Fitting an antibody to the loops of a TIGR02646 family protein

A site made mostly of loops mixes exposed backbone, charged side chains and small hydrophobic patches. A binder must cover the patches while replacing the water it strips from the polar groups. That is the problem posed by this TIGR02646 family protein from Burkholderiales. All structures here are modeled, and every verdict on binding is a prediction drawn from them, not a measurement.

Target: MARHPDNAFAYTQQEQALIAQALAEAKPWNAPCAAPLKTRIYAYHKDLQKEMCCYCLRNHIGEFKLVIDTEHILPKEKYRPHMFEIWNLSVSCKRCNMKVKGQRIDFLADATFASVGTQDNSAYHFVHPNLDEVRQHLSRVALEVDGERLVSYVVKGNSAKGTFHVDYFRLRELEIATFDAAQIEGAEENASAALEGIRAVVRDLARSTGNAV

Starting antibody Fv: VH: EVQLQESGPSLVKPSQTLSLTCSVTGDSVTSAVWSWIRKFPGNKLEYMGYISRSGKTYYHPSLKSRISITRDTSKNQYYLQLNSVTTEDTATYYCARGSGFYWGQGTSVTVSS VL: DIVLTQSPATLSVTPGDSVSLSCRASQSVFNWLHWYQQKSHESPRLLIKYAKESVSGIPSRFSGSGSGTDFTLSINSVETEDFGMYFCQQLVGKPLTFGGGTKLEIK

Co-folded model of the target and the binder:
């Protein structure tokens, strides 16, 4: 079972009162009294994610730093009781949050049960940013040599969650392979030492992911 | 289509253990949250507890000391065990998927000496 | 525990009438409230989920409204098959709780 982040973050008594005050309003997340909560939540999750999107694991698009913002894993409008629960919060990019996931809940394995079943990592078909250990299911590999790039998503150990996650967030669309396959193998193109190093790293990652079930 | 069917005794003596089986068809007992709910005489419903996809359980606080929910994945069944029953446990017992999205037929259990 | 109070306890109507059944929560349950119907000698069935969302296979004459603490199940033009018990259920607080029910009966 993945380690929950709850032990590393706790709301103060004053913050709990602000949550209660915010939840009494029509739009609790946008209530003025929620602002200091949101600031601390964002800072915590931004640091925990090492400034990466919790779903695609990117921190850059080309030369520009990826913009990330607070993410409700279960949508705040449908899951209002979970709106301020730290396990339901993370940071994500607009592509993953708005373009791909949106307000959908079809990533839930059993949508018939709401409040008590949702803090169990088995409730989610995708890799949950907080309830799963992401590194047991998925890795993003990014290599760049002299302007050539390889970006690949590696599903570990034939993980069903990892496979679903890659498909659900369309992560294959974010993969980059500007190296020629023959140049990578080095047989016909006299591949450089840097390209041979890339092949070794990729082979090592492929072997390590093939051993887990 | 998901179907649930309760089975077990219709009569149990006070202080004994009530044991019920829910047989699930059309879905896997590991693919959802599975619940036990009972209806007392007088139409009062009580949500007793559940077993999650990962096998974790939740129990109603008033029952926590004497309730157990378990499952057998090879038989595609899950179970209710209620220890030390009293006449106040007389009810119709339902198995259910989730909070009550699908319900079994129900089984009437009377606790009397 | 979150207490759900349903009213009236019994509602006597003629087929064709439009009716409203009330469920009041002791504290906010947001929109996390379900409505169930139970006819005599049948199991409960889900009518409305999350206060107002439709359920596949349920006639459109059933609708739900409300949020927070006050919820209403409406039946537009009651049919003879609609008589029976109606329960609300909240999904916010542990333990999950049901209302005491409203019996819909023929006048």
């Amino acid at each position: 079972m993945a380690r929950h982040p709850d032990n590393a973050f706790a709301y103060t008594q004053q913050e709990q009162a602000l949550i209660a005050q915010a939840l009494a309003e029509a739009k609790p997340w946008n209530a003025p009294c929620a602002a200091p909560l949101k600031t601390r939540i964002y800072a915590y999750h931004k640091d925990l994610q090492k400034e990466m999107c919790c779903y695609c694991l990117r921190n850059h698009i080309g030369e520009f730093k990826l913009v990330i913002d607070t993410e409700h894993i279960l949508p705040k409008e449908k899951y209002r009781p979970h709106m301020f629960e730290i396990w339901n919060l993370s940071v994500s990019c607009k592509r993953c949050n708005m373009k791909v996931k949106g307000q959908r809940i079809d990533f839930l394995a059993d949508a018939t049960f709401a409040s008590v079943g949702t803090q169990d990592n088995s409730a989610y078909h995708f890799v949950h940013p907080n309830l799963d250990e992401v590194r047991q299911h998925l890795s993003r590999v990014a290599l760049e040599v002299d302007g050539e790039r390889l970006v690949s998503y590696v599903v570990k150990g034939n993980s069903a969650k990892g496979t679903f996650h890659v498909d659900y967030f369309r992560l294959r669309e974010l993969e980059i392979a500007t190296f020629d396959a023959a140049q990578i193998e080095g047989a016909e193109e006299n591949a450089s030492a840097a390209l041979e190093g890339i092949r070794a790293v990729v082979r090592d990652l492929a072997r390590s992911t093939g051993n887990a079930v | 289509e998901v179907q649930l069917q309760e089975s077990g005794p219709s009569l149990v003596k006070p202080s004994q253990t009530l044991s019920l089986t829910c047989s699930v068809t059309g879905d896997s007992v590991t693919s959802a949250v599975w619940s036990w709910i009972r209806k007392f005489p007088g139409n009062k419903l009580e949500y007793m507890g559940y077993i999650s996809r990962s096998g974790k359980t939740y129990y109603h606080p008033s029952l926590k000391s004497r309730i157990s929910i378990t499952r057998d994945t090879s038989k595609n069944q899950y179970y209710l065990q209620l220890n030390s029953v009293t006449t106040e446990d007389t009810a119709t017992y339902y198995c259910a998927r989730g909070s009550g999205f699908y319900w079994g037929q129900g089984t009437s259990v009377t606790v009397s000496s | 525990d979150i207490v759900l109070t349903q009213s009236p306890a019994t509602l006597s109507v003629t087929p064709g009438d439009s009716v409203s059944l009330s469920c009041r929560a002791s504290q906010s349950v947001f929109n996390w409230l379900h409505w169930y119907q139970q006819k005599s000698h049948e199991s409960p069935r889900l009518l409305i989920k999350y206060a107002k969302e439709s359920v596949s296979g349920i006639p459109s004459r059933f609708s739900g409204s409300g949020s927070g603490t006050d919820f209403t199940l409406s039946i537009n033009s009651v049919e003879t098959e609609d008589f029976g018990m109606y329960f609300c259920q909240q999904l916010v607080g542990k333990p999950l709780t049901f209302g005491g029910g409203t019996k819909l009966e023929i006048k």

Numbering runs sequentially along each chain. Antibody residues are marked VH or VL, and unmarked residues belong to the target. Initially, VH faces the stretch from Ala109 to Ser122, while VL covers Lys78 to Pro81 and reaches Leu23, Ala114 and Ser115.

1. Swapping VH A32L and VL W32Q is predicted to be damaging. VH Ala32 only grazes Asp110, but VL Trp32 lies against Tyr79, Pro81, Ala114 and Ser115 and hydrogen-bonds to the Lys78 backbone. The variant cannot be placed reliably. Losing the broad indole ring is a plausible cause, though the leucine may contribute.

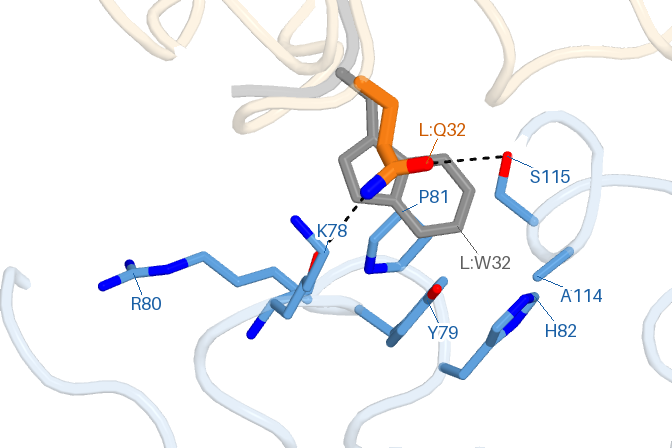
VL W32Q near Tyr79, Pro81 and Ser115, with the old side chain gray, the new one orange and target residues blue. Dashes in these pictures mark polar contacts in a single prediction; a bond that most other predictions lack is treated as absent in the text.

2. With VH Y50M and VL L96Y, computed binding goes down sharply. VH Tyr50 rests on Val116, and VL Leu96 just brushes Ser115. No dependable pose emerges, but flexible methionine may cover the valine poorly, or the new tyrosine may crowd the loop.

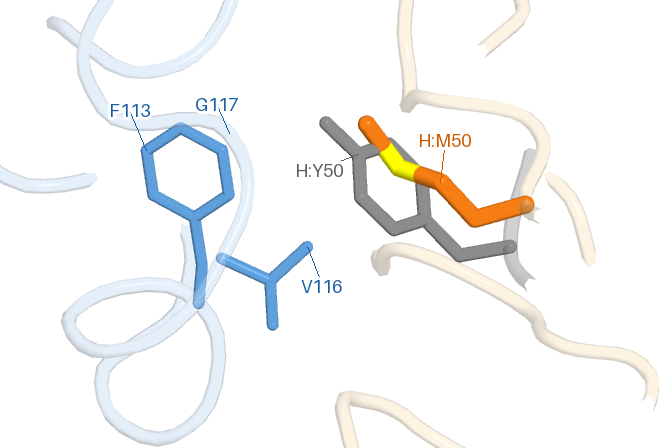
VH Y50M beside Phe113, Val116 and Gly117.

3. The pair VH S99G and VL L96I is inferior by the score. VH Ser99 skims Thr112 and Phe113, and VL Leu96 is equally peripheral. These faint contacts do not explain the loss, and the new arrangement is uncertain.

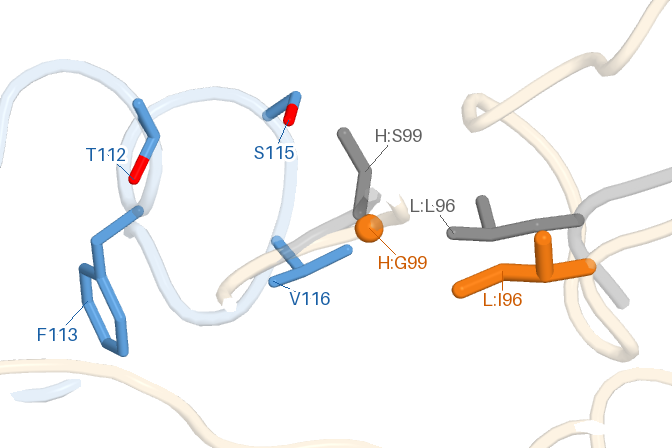
VH S99G and VL L96I with Thr112, Phe113, Ser115 and Val116.

4. A variant carrying VH V33I and VH F101A is expected to be a weaker binder. VH Val33 meets Phe113 and hydrogen-bonds through its backbone to Asp110, while VH Phe101 leans on Thr112. The variant's position is unresolved, though alanine could hardly fill the space the ring leaves.

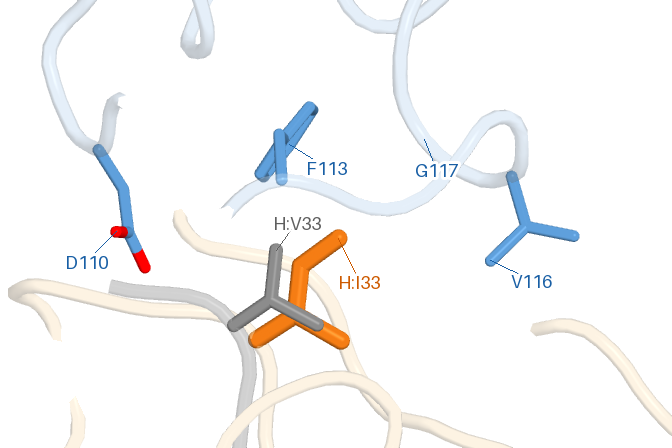
VH V33I near Asp110, Phe113 and Val116.

5. Combining VH R53K with VL W32F is predicted to be severely damaging. VH Arg53 lies along Ala109 and Ser122, hydrogen-bonding to the latter's backbone. Lysine keeps the charge but loses the flat guanidinium, and phenylalanine lacks the NH and breadth of tryptophan. Without a trustworthy pose, either could be responsible.

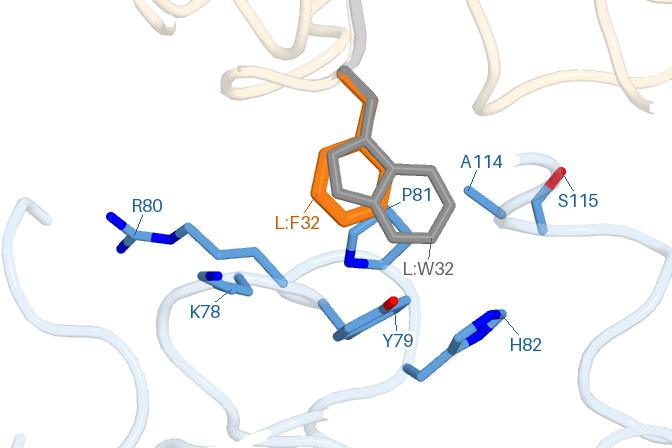
VL W32F, overlaid on the earlier pose, near Lys78, Tyr79 and Pro81.

6. Computed binding goes down with VH A32S and VH F101G. The first swap alters a marginal contact with Asp110, and the second removes the ring beside Thr112. The model settles on no clear placement, but the result echoes step 4, which also removes that ring.

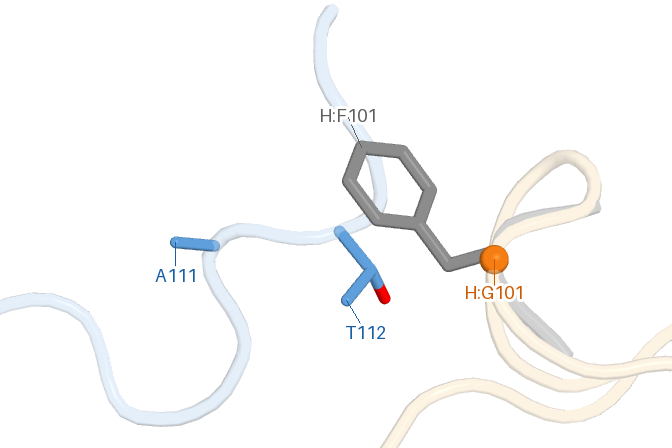
VH F101G, overlaid on the earlier pose, beside Ala111 and Thr112.

7. Pairing VH S99D with VH F101G is inferior by the score. A carboxylate replaces the hydroxyl near Thr112 and Phe113, and the neighboring ring again disappears. New contacts cannot be assigned, nor the swaps' effects separated. The starting design remains the running best.

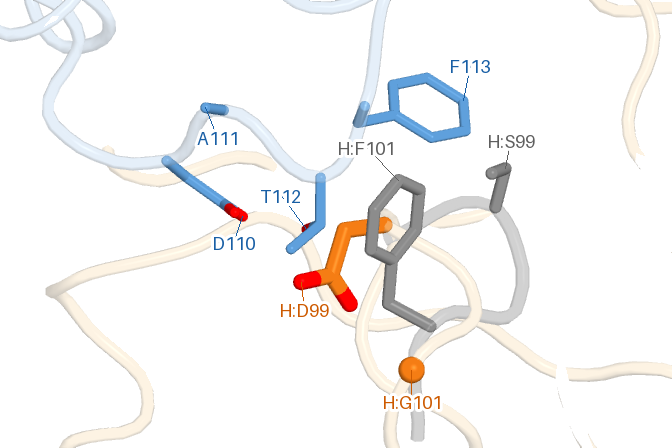
VH S99D and VH F101G, overlaid on the earlier pose, near Asp110, Thr112 and Phe113.

8. VH Y50L together with VH K56Y is expected to give a much weaker binder. VH Lys56 only skirts Asp120, although their charges are complementary. The complex is poorly defined, but as in step 2, an aliphatic side chain may be a poor substitute for the tyrosine on Val116.

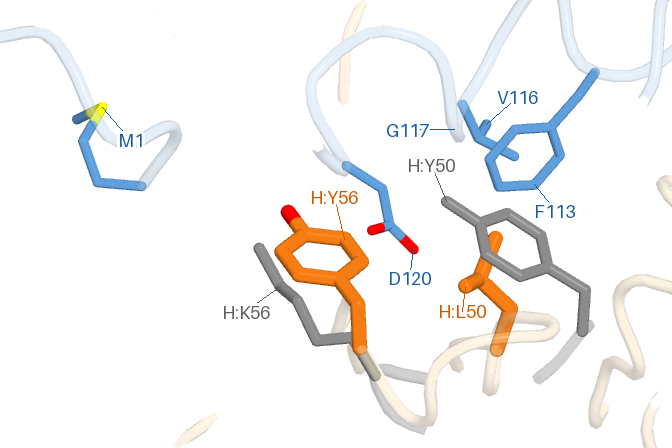
VH Y50L and VH K56Y near Phe113, Val116 and Asp120.

9. The swaps VH S99D and VL N31D are predicted to be advantageous, and both enter the running best. VH Asp99 sits against Thr112, which serine only skimmed. VL Asp31 has no lasting contact, whereas asparagine grazed Lys78. The VH Val33 bond to Asp110 and the VH Phe101 packing on Thr112 are lost. Since the same VH aspartate appears in step 7, its partner swap evidently matters, through keeping VH Phe101, adding VL Asp31, or both.

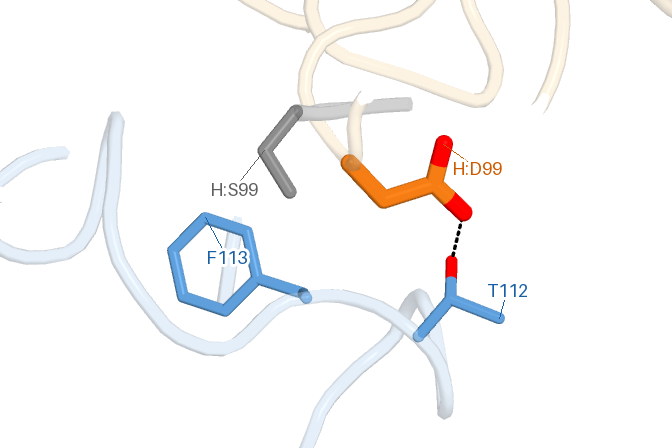
VH S99D beside Thr112 and Phe113.

10. With VH V33K and VH K56S, computed binding goes down steeply. In the running best, VH Val33 nestles against Phe113 and Val116, and VH Lys56 lightly touches Asp120 and Asn121. The variant has no convincing pose, but a charge on that hydrophobic patch would probably be costly.

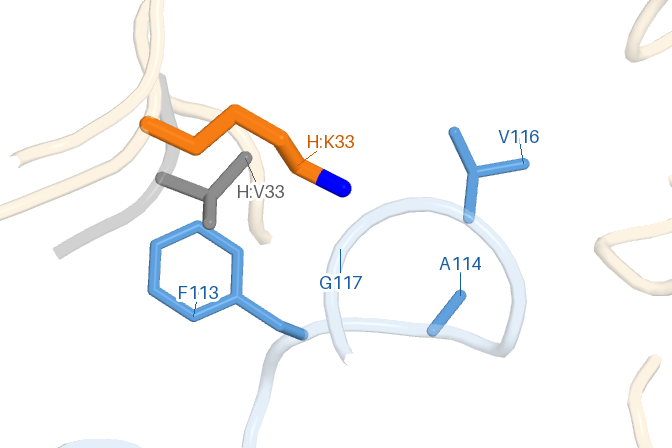
VH V33K near Phe113, Ala114 and Val116.

11. The combination of VH R97H and VL K52S is superior by the score and becomes the running best. VH Arg97, originally salt-bridged to Asp110, by now only brushes Thr112, and histidine instead grazes Asp110. VL position 52 makes no consistent contact either way. Elsewhere, VH Asp99 gains hydrogen bonds to the Ser115 and Val116 backbone and packs against Val116. Removing the arginine may free the carboxylate to accept backbone NH groups, though neither swap is tested alone.

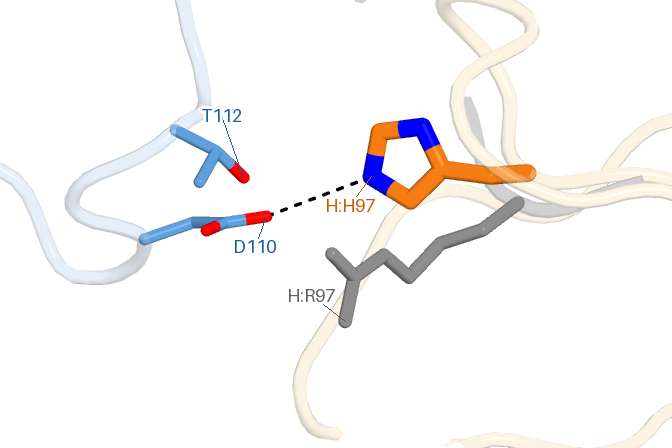
VH R97H beside Asp110 and Thr112.

12. Introducing VH S52H and VH S54K is predicted to be heavily damaging. Both serines hydrogen-bond to Asp120, and the VH Ser54 backbone also bonds to Ser122. The variant's placement is doubtful, but larger side chains probably cannot reproduce this close fit.

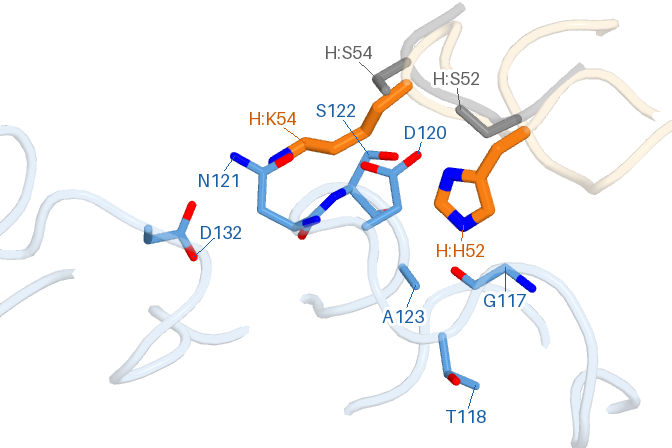
VH S52H and VH S54K, overlaid on the earlier pose, near Asp120, Asn121 and Ser122.

13. VH S52K with VL L91S is far inferior by the score. The lysine lies against Gly117 and Asp120 without the serine's hydrogen bond. VL Ser91 bonds to Ser115 through backbone and side chain, where leucine made only glancing contact, but VL Tyr50 loses its own bond to Ser115. An opposite charge near Asp120 seems not to replace a well-placed hydroxyl.

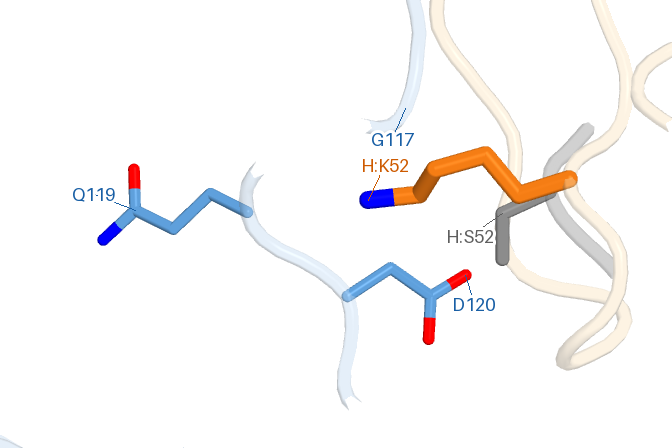
VH S52K with Gly117, Gln119 and Asp120.

14. A design with VH Y50R and VH D99K is expected to be a far weaker binder. The swaps remove the ring on Val116 and the carboxylate holding the Ser115 and Val116 backbone. No reliable pose is found, but lysine cannot accept those hydrogen bonds, and arginine likely suits the valine poorly.

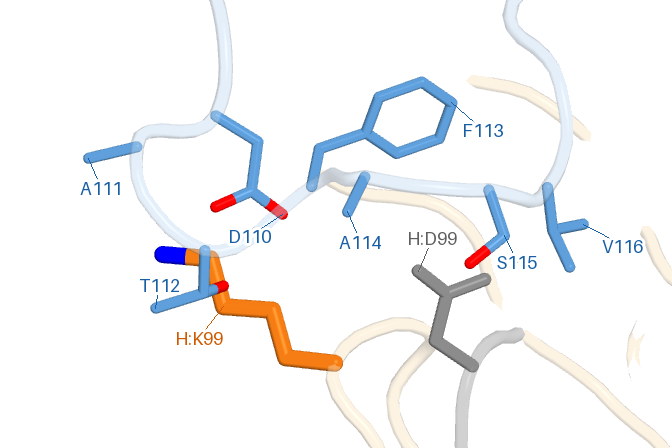
VH D99K, overlaid on the earlier pose, near Thr112, Ser115 and Val116.

15. Computed binding goes down markedly with VH S54E and VH F101L. Glutamate replaces a hydroxyl bonded to Asp120, while VH Phe101 now only skims Thr112 and Phe113. The new geometry is uncertain. Charge repulsion is plausible, but lysine also fares badly here in step 12, so size may matter too.

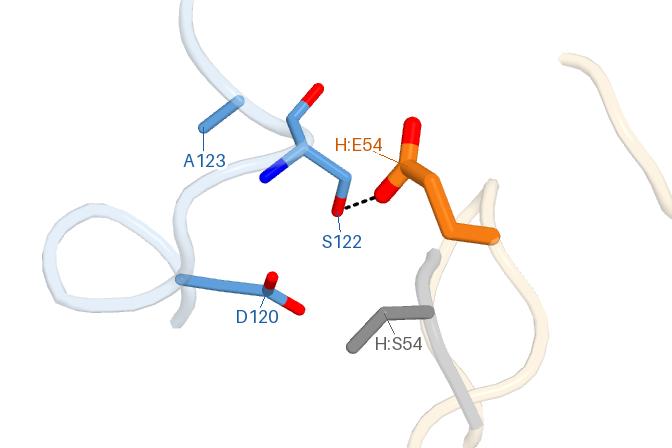
VH S54E beside Asp120, Ser122 and Ala123.

The overall best comes from step 11 and carries VH R97H, VH S99D, VL N31D and VL K52S. It is predicted to bind far better than the start, with moderate confidence in the modeled interface.

Final design: VH: EVQLQESGPSLVKPSQTLSLTCSVTGDSVTSAVWSWIRKFPGNKLEYMGYISRSGKTYYHPSLKSRISITRDTSKNQYYLQLNSVTTEDTATYYCAHGDGFYWGQGTSVTVSS VL: DIVLTQSPATLSVTPGDSVSLSCRASQSVFDWLHWYQQKSHESPRLLIKYASESVSGIPSRFSGSGSGTDFTLSINSVETEDFGMYFCQQLVGKPLTFGGGTKLEIK

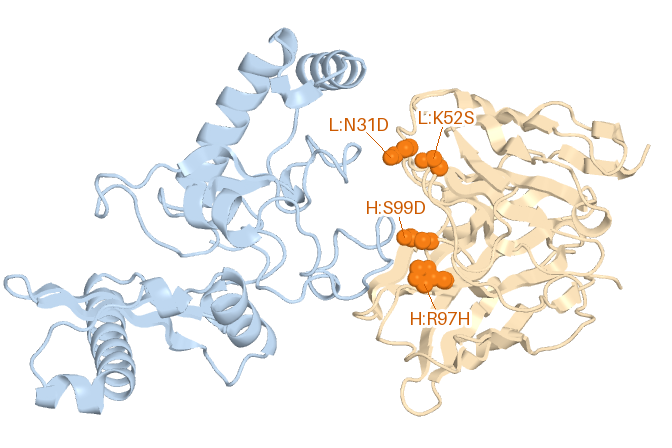
The final complex, with the target pale blue, the antibody pale orange and changed side chains as orange spheres.

The predictions favor small hydroxyls at VH 52 and 54 for Asp120, and aspartate at VH 99 for the Ser115 and Val116 backbone. VH Val33 and VH Tyr50 supply hydrophobic cover for Val116, while VH Arg53 lies along Ala109 and Ser122 and ends up salt-bridged to Asp110. On VL, aromatic Phe30 and Trp32 join Val92 around Pro81, and Tyr50 hydrogen-bonds to Ser115.

The predictions disfavor bulky or charged replacements for the serines at Asp120, positive charge beside Val116, and loss of the rings at VH 50, VH 101 or VL 32. Because every swap is tested with a partner, these preferences remain inferences, firmest where several steps agree.